# Designing a minibinder against citrate lyase holo-[acyl-carrier protein] synthase

The target is citrate lyase holo-[acyl-carrier protein] synthase from Oceanirhabdus.

Target sequence, possibly a single domain: MYTIQDLLDARELRVEFINELIDRYDNTVISLRVNYPGLEKDNAITRKIIEIIGVLVTNFFSGKINYSMMSYTAEGPIMFCVINEKVEKVKSFAIDIEERHTLGRCIDLDVYDTKGKSISRVSLGMKSRKCFICDKFAHECVRNRTHSYEEIAKFIADRYNDYLENMYDRA

Starting binder sequence: QSRVPSASERRLLESAERGVERGDDLRLVVAVLRIFRRRGHSREVTQLAARVRRRFPDSPSAEEVFRLIGRR

All structures and binding effects described here are predicted by computation, not measured.

## The binder's first and second helices

The first candidate puts tryptophan in place of Val30, in the binder's second helix, and predicted binding is essentially unchanged. Both side chains rest against target Arg24, although some surrounding contacts rearrange. The position appears to accept a large ring without profiting from it. The starting design remains the baseline, the best design so far, on which each new mutation is made.

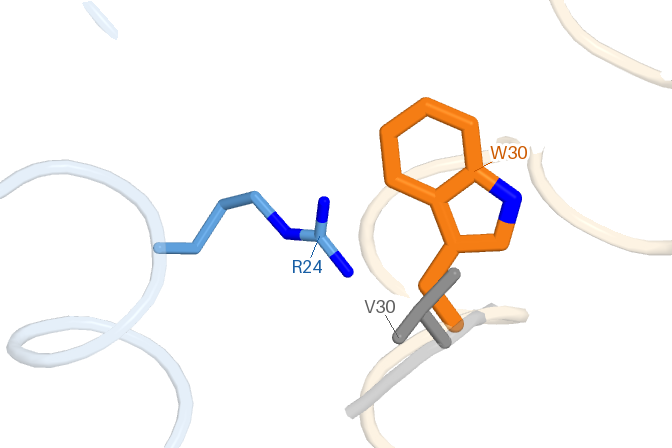
Tryptophan (new side chain, orange) in place of binder Val30 (old side chain, gray), with target Arg24 in blue. Only one of the repeated predictions is pictured each time, with dashes for its possible hydrogen bonds; the text counts only contacts that most of the models share.

With serine in place of Arg39, further along the same helix, predicted affinity decreases sharply. The arginine forms salt bridges with target Asp9 and Glu16 and lies against target Leu13. With serine, the binder cannot be placed reliably on the target. A short, neutral side chain probably lacks both the reach and the charge that this acidic patch favors.

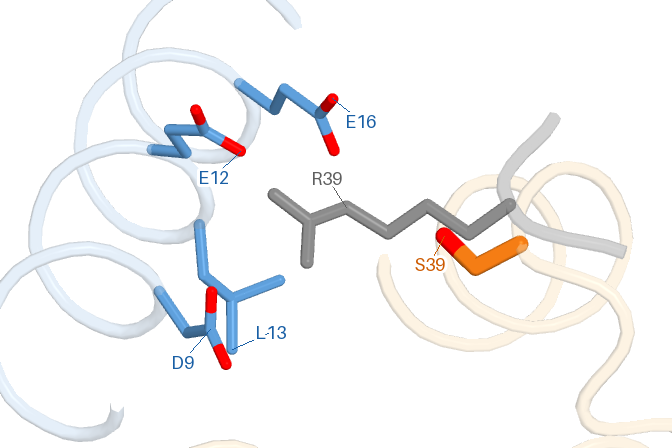
Serine in place of binder Arg39, with target Asp9, Glu12, Leu13 and Glu16.

Lysine in place of binder Val30 scores far below the baseline. Valine touches target Arg24, whereas the lysine candidate has no dependable bound structure. Since the bulkier tryptophan is tolerated, the likely problem is a positive charge beside the target's arginine.

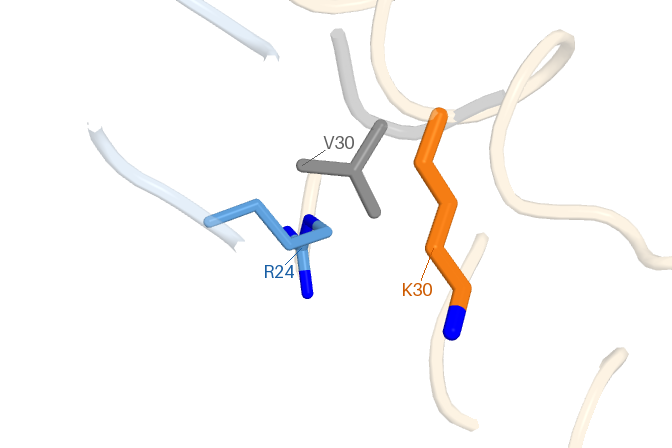
Lysine in place of binder Val30, beside target Arg24.

In the binder's first helix, glutamate in place of Ser8 is predicted to destabilize the complex. Serine sits against target Thr73. Glutamate instead meets target Asp6, Asp9 and Ala10 and hydrogen-bonds to the backbone of Ala74, while binder Arg11 loses its packing against target Tyr72. The new carboxylate lies close to that of Asp6, and their repulsion may outweigh the added contacts.

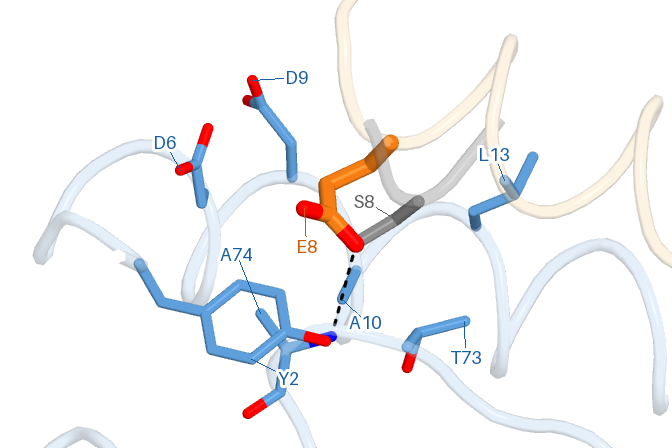
Glutamate in place of binder Ser8, with target residues including Asp6, Asp9, Ala10, Thr73 and Ala74.

The next candidate has tyrosine in place of binder Arg39, and the modelled interaction gets much weaker. No convincing complex emerges. Tyrosine is large and can form hydrogen bonds, but it cannot reproduce the salt bridges to target Asp9 and Glu16. Taken with the serine result, this suggests that bulk is no substitute for charge here.

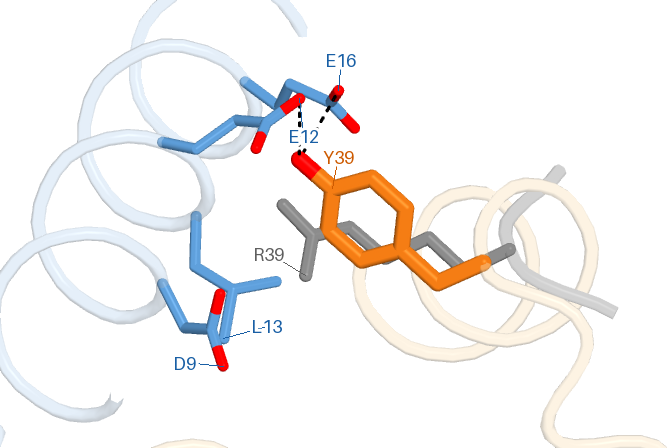
Tyrosine in place of binder Arg39, with target Asp9, Glu12, Leu13 and Glu16.

With glutamate in place of Ala31, in the binder's second helix, predicted binding is far weaker. Alanine lies against target Glu20, and the mutation leaves the binder's placement uncertain. Plausibly, the new acid is repelled by Glu20 and is costly to strip of water. None of the mutations so far is carried forward.

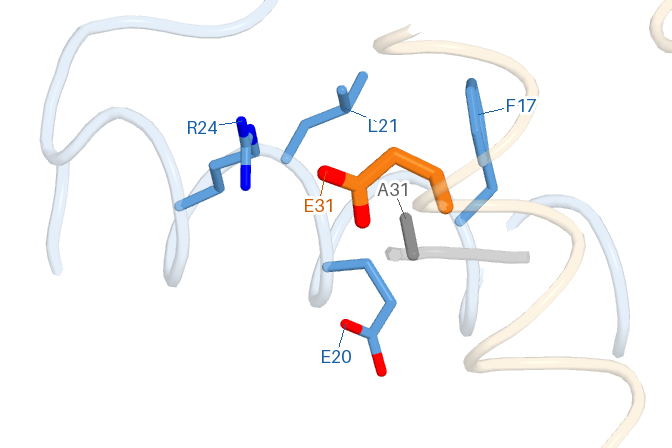
Glutamate in place of binder Ala31, with target Phe17, Glu20, Leu21 and Arg24.

## Where the second helix meets the target's helix

With aspartate in place of binder Arg27, predicted affinity increases greatly. The arginine lies against target Arg24 and Tyr25, bringing two positive residues together. Aspartate keeps these neighbors, forms a salt bridge with Arg24 and a hydrogen bond with Tyr25, and also touches target Tyr67. Nearby, binder Asp25 gains a hydrogen bond to Tyr67. Matching the target's charge seems to more than repay some packing lost elsewhere, and this candidate becomes the baseline.

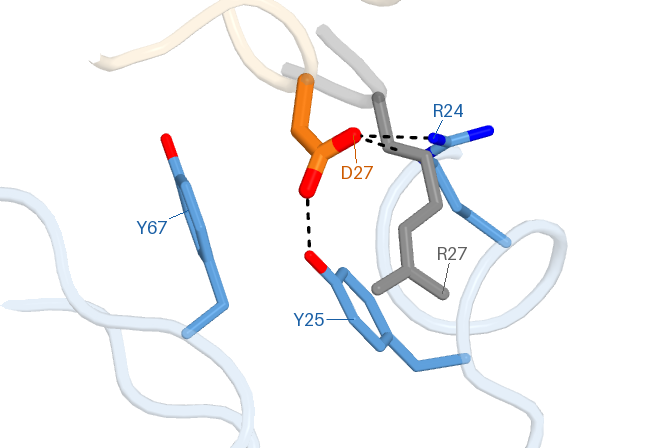
Aspartate in place of binder Arg27, with target Arg24, Tyr25 and Tyr67.

Aspartate in place of binder Arg39 scores far below the new baseline. There, the arginine touches target Leu13 and pairs with Glu16; with aspartate, no reliable binding arrangement is found. The same charge reversal thus has opposite effects at binder positions 27 and 39, presumably because one faces a basic residue and the other an acidic one.

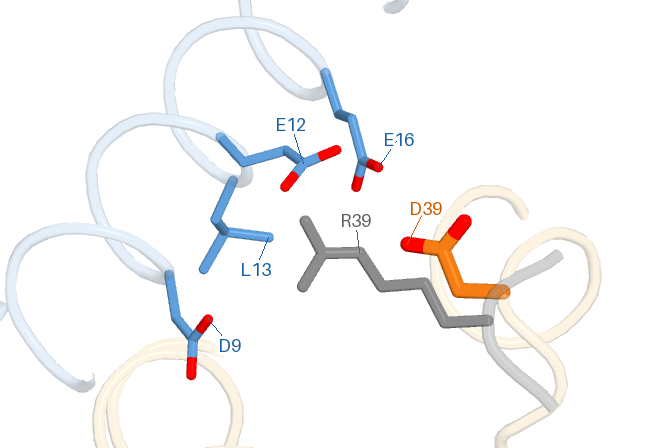
Aspartate in place of binder Arg39, with target Asp9, Glu12, Leu13 and Glu16.

Asparagine in place of binder Leu28 is predicted to destabilize the complex severely. Leucine nestles against target Phe17 and Met69, whereas asparagine only grazes these residues and Tyr67. The contacts of binder Ser8 also shift. A polar amide is probably a poor cover for this hydrophobic surface, despite resembling leucine in shape.

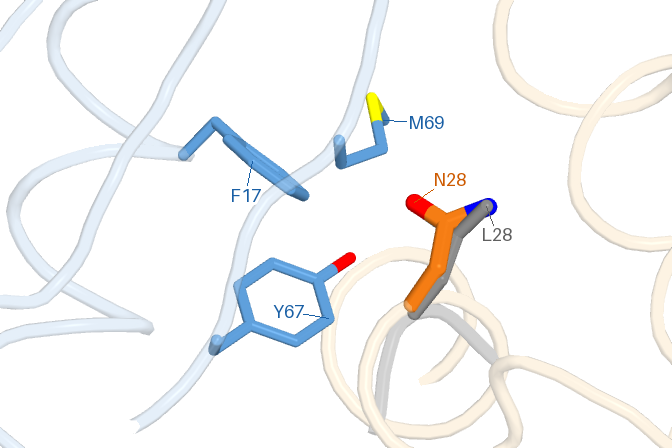
Asparagine in place of binder Leu28, with target Phe17, Tyr67 and Met69.

Putting lysine in place of binder Asp27 makes the modelled interaction much weaker. Lysine still touches target Tyr25 but loses the hydrogen bond to it, the salt bridge to Arg24 and the contact with Tyr67. Both lysine and arginine fare far worse than aspartate, which supports a preference for negative charge here, though aspartate's shorter length may also help.

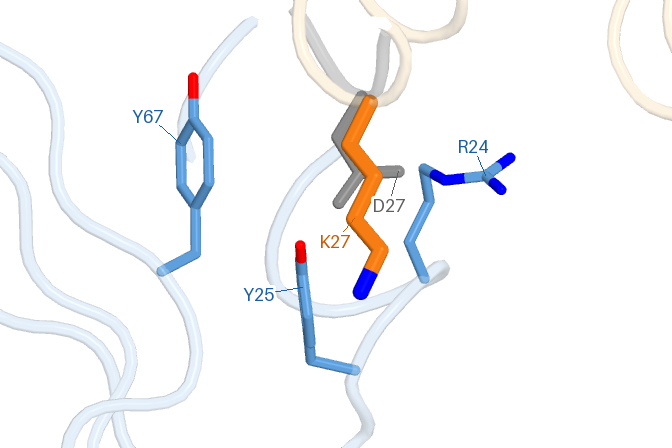
Lysine in place of binder Asp27, with target Arg24, Tyr25 and Tyr67.

With leucine in place of binder Ile35, predicted affinity decreases steeply. Isoleucine fits against target Glu16, Phe17 and Glu20, but the leucine candidate yields no trustworthy structure whose contacts could explain the loss. The two side chains are hydrophobic isomers that branch at different carbons, so the site may be sensitive to shape.

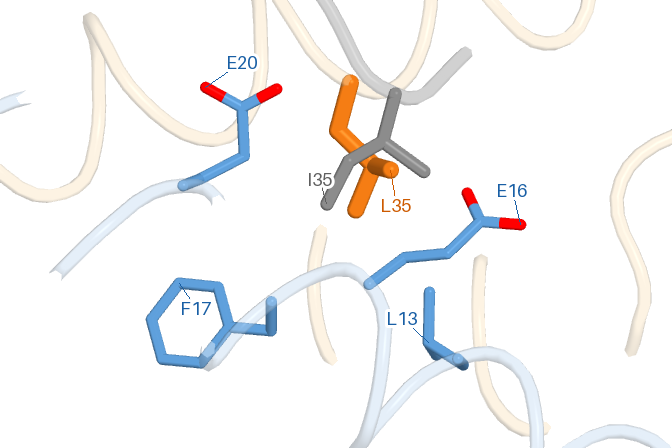
Leucine in place of binder Ile35, with target Leu13, Glu16, Phe17 and Glu20.

Methionine in place of binder Ala31 is predicted to stabilize the complex. Alanine reaches only target Phe17 and Glu20, while methionine also extends to Leu21, Arg24 and Tyr67. In the binder's fourth helix, Glu64 gains a salt bridge with target Arg24. The flexible, nonpolar chain appears to fill space that alanine leaves empty, and the earlier glutamate result suggests that length alone is not enough. Met31 joins Asp27 in the baseline.

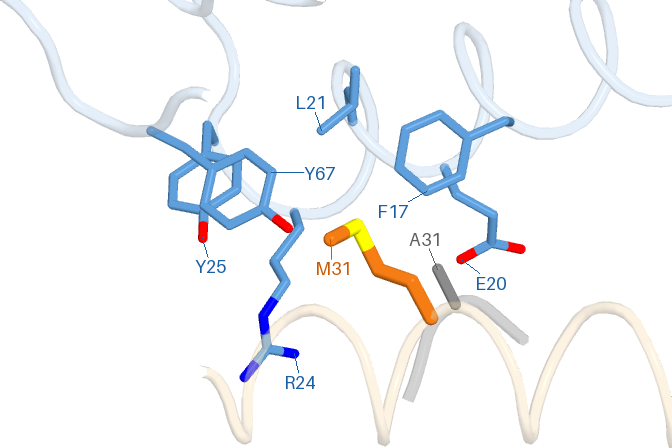
Methionine in place of binder Ala31, with target Phe17, Glu20, Leu21, Arg24, Tyr25 and Tyr67.

A candidate with proline in place of binder Arg38 scores about level with the baseline. Arginine forms salt bridges with target Glu16 and Glu20. Proline makes no lasting contact, and neighboring binder Arg39 loses its packing against target Leu13. The contacts do not explain why this is tolerated, especially as proline tends to disrupt helices. The baseline keeps Arg38.

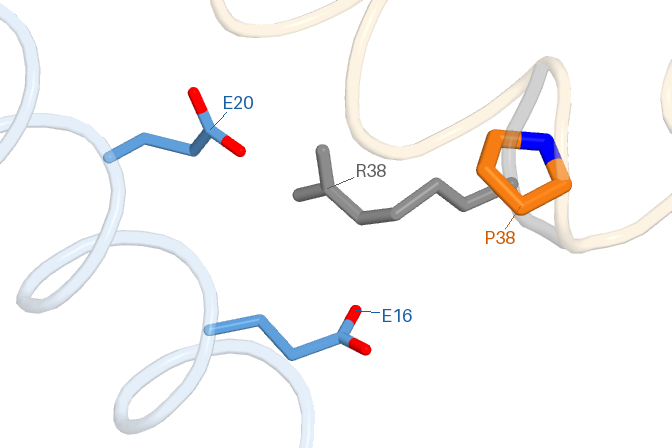
Proline in place of binder Arg38, with target Glu16 and Glu20.

## Along the binder's first helix

Isoleucine in place of binder Arg11 leaves predicted affinity about the same. Arginine hydrogen-bonds to target Tyr2 and the backbone of Tyr72, and leans on Tyr72, but it also sits near the positive charge of target Arg47. Isoleucine simply rests against Tyr72 and Thr73, and binder Ala7 loses touch with Tyr2. Relief from repulsion may offset the lost hydrogen bonds. The mutation is not retained.

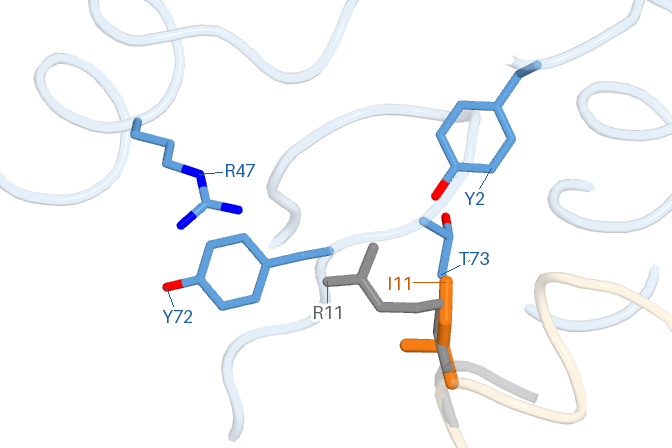
Isoleucine in place of binder Arg11, with target Tyr2, Arg47, Tyr72 and Thr73.

With valine in place of binder Ala7, the modelled interaction holds steady. Either residue touches target Tyr2, so the larger side chain finds no new partner. Binder Arg11 loses its hydrogen bond to the backbone of target Tyr72 at no evident cost. The baseline stays as it is.

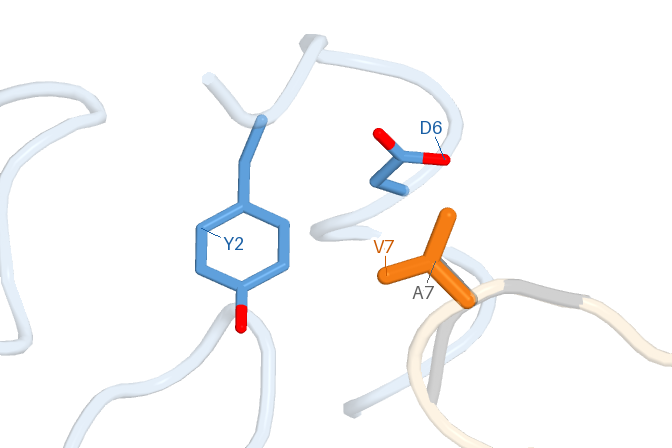
Valine in place of binder Ala7, with target Tyr2 and Asp6.

## The interface as a whole

The best design overall carries aspartate in place of Arg27 and methionine in place of Ala31. Its predicted binding is far stronger than that of the starting design, and its interface is modelled with confidence.

Final binder sequence: QSRVPSASERRLLESAERGVERGDDLDLVVMVLRIFRRRGHSREVTQLAARVRRRFPDSPSAEEVFRLIGRR

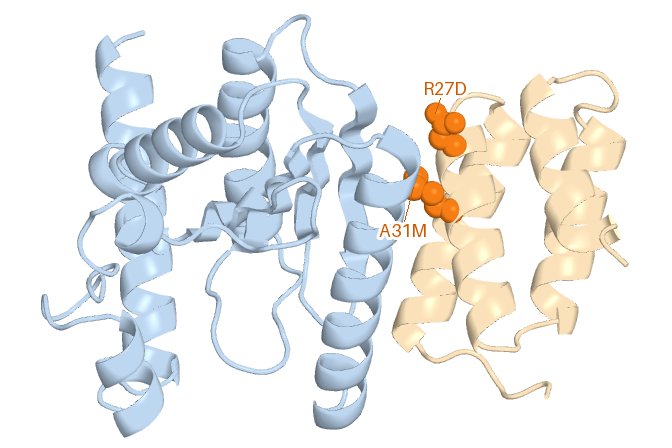
The final complex, with the target in pale blue, the binder in pale orange and the side chains of binder Asp27 and Met31 as orange spheres.

The predictions favor a binder whose second helix presents a hydrophobic middle between oppositely charged ends. At one end, position 27 prefers aspartate, which pairs with target Arg24 and hydrogen-bonds to Tyr25. In the middle, binder Leu28, Met31 and Ile35 gather around target Phe17, with methionine supplying nonpolar reach toward target Leu21 and Tyr67. At the other end, position 39 prefers arginine, which spans target Leu13 and Glu16. Binder positions 7, 11 and 38 each tolerate the one replacement tried, and position 30 has room for tryptophan.

The same predictions argue against positive charge at binder positions 27 and 30, and against acidic side chains at 8, 31 and 39, all of which bring like charges together. They also disfavor trading Arg39 for a neutral residue, making position 28 polar, or treating leucine as interchangeable with Ile35.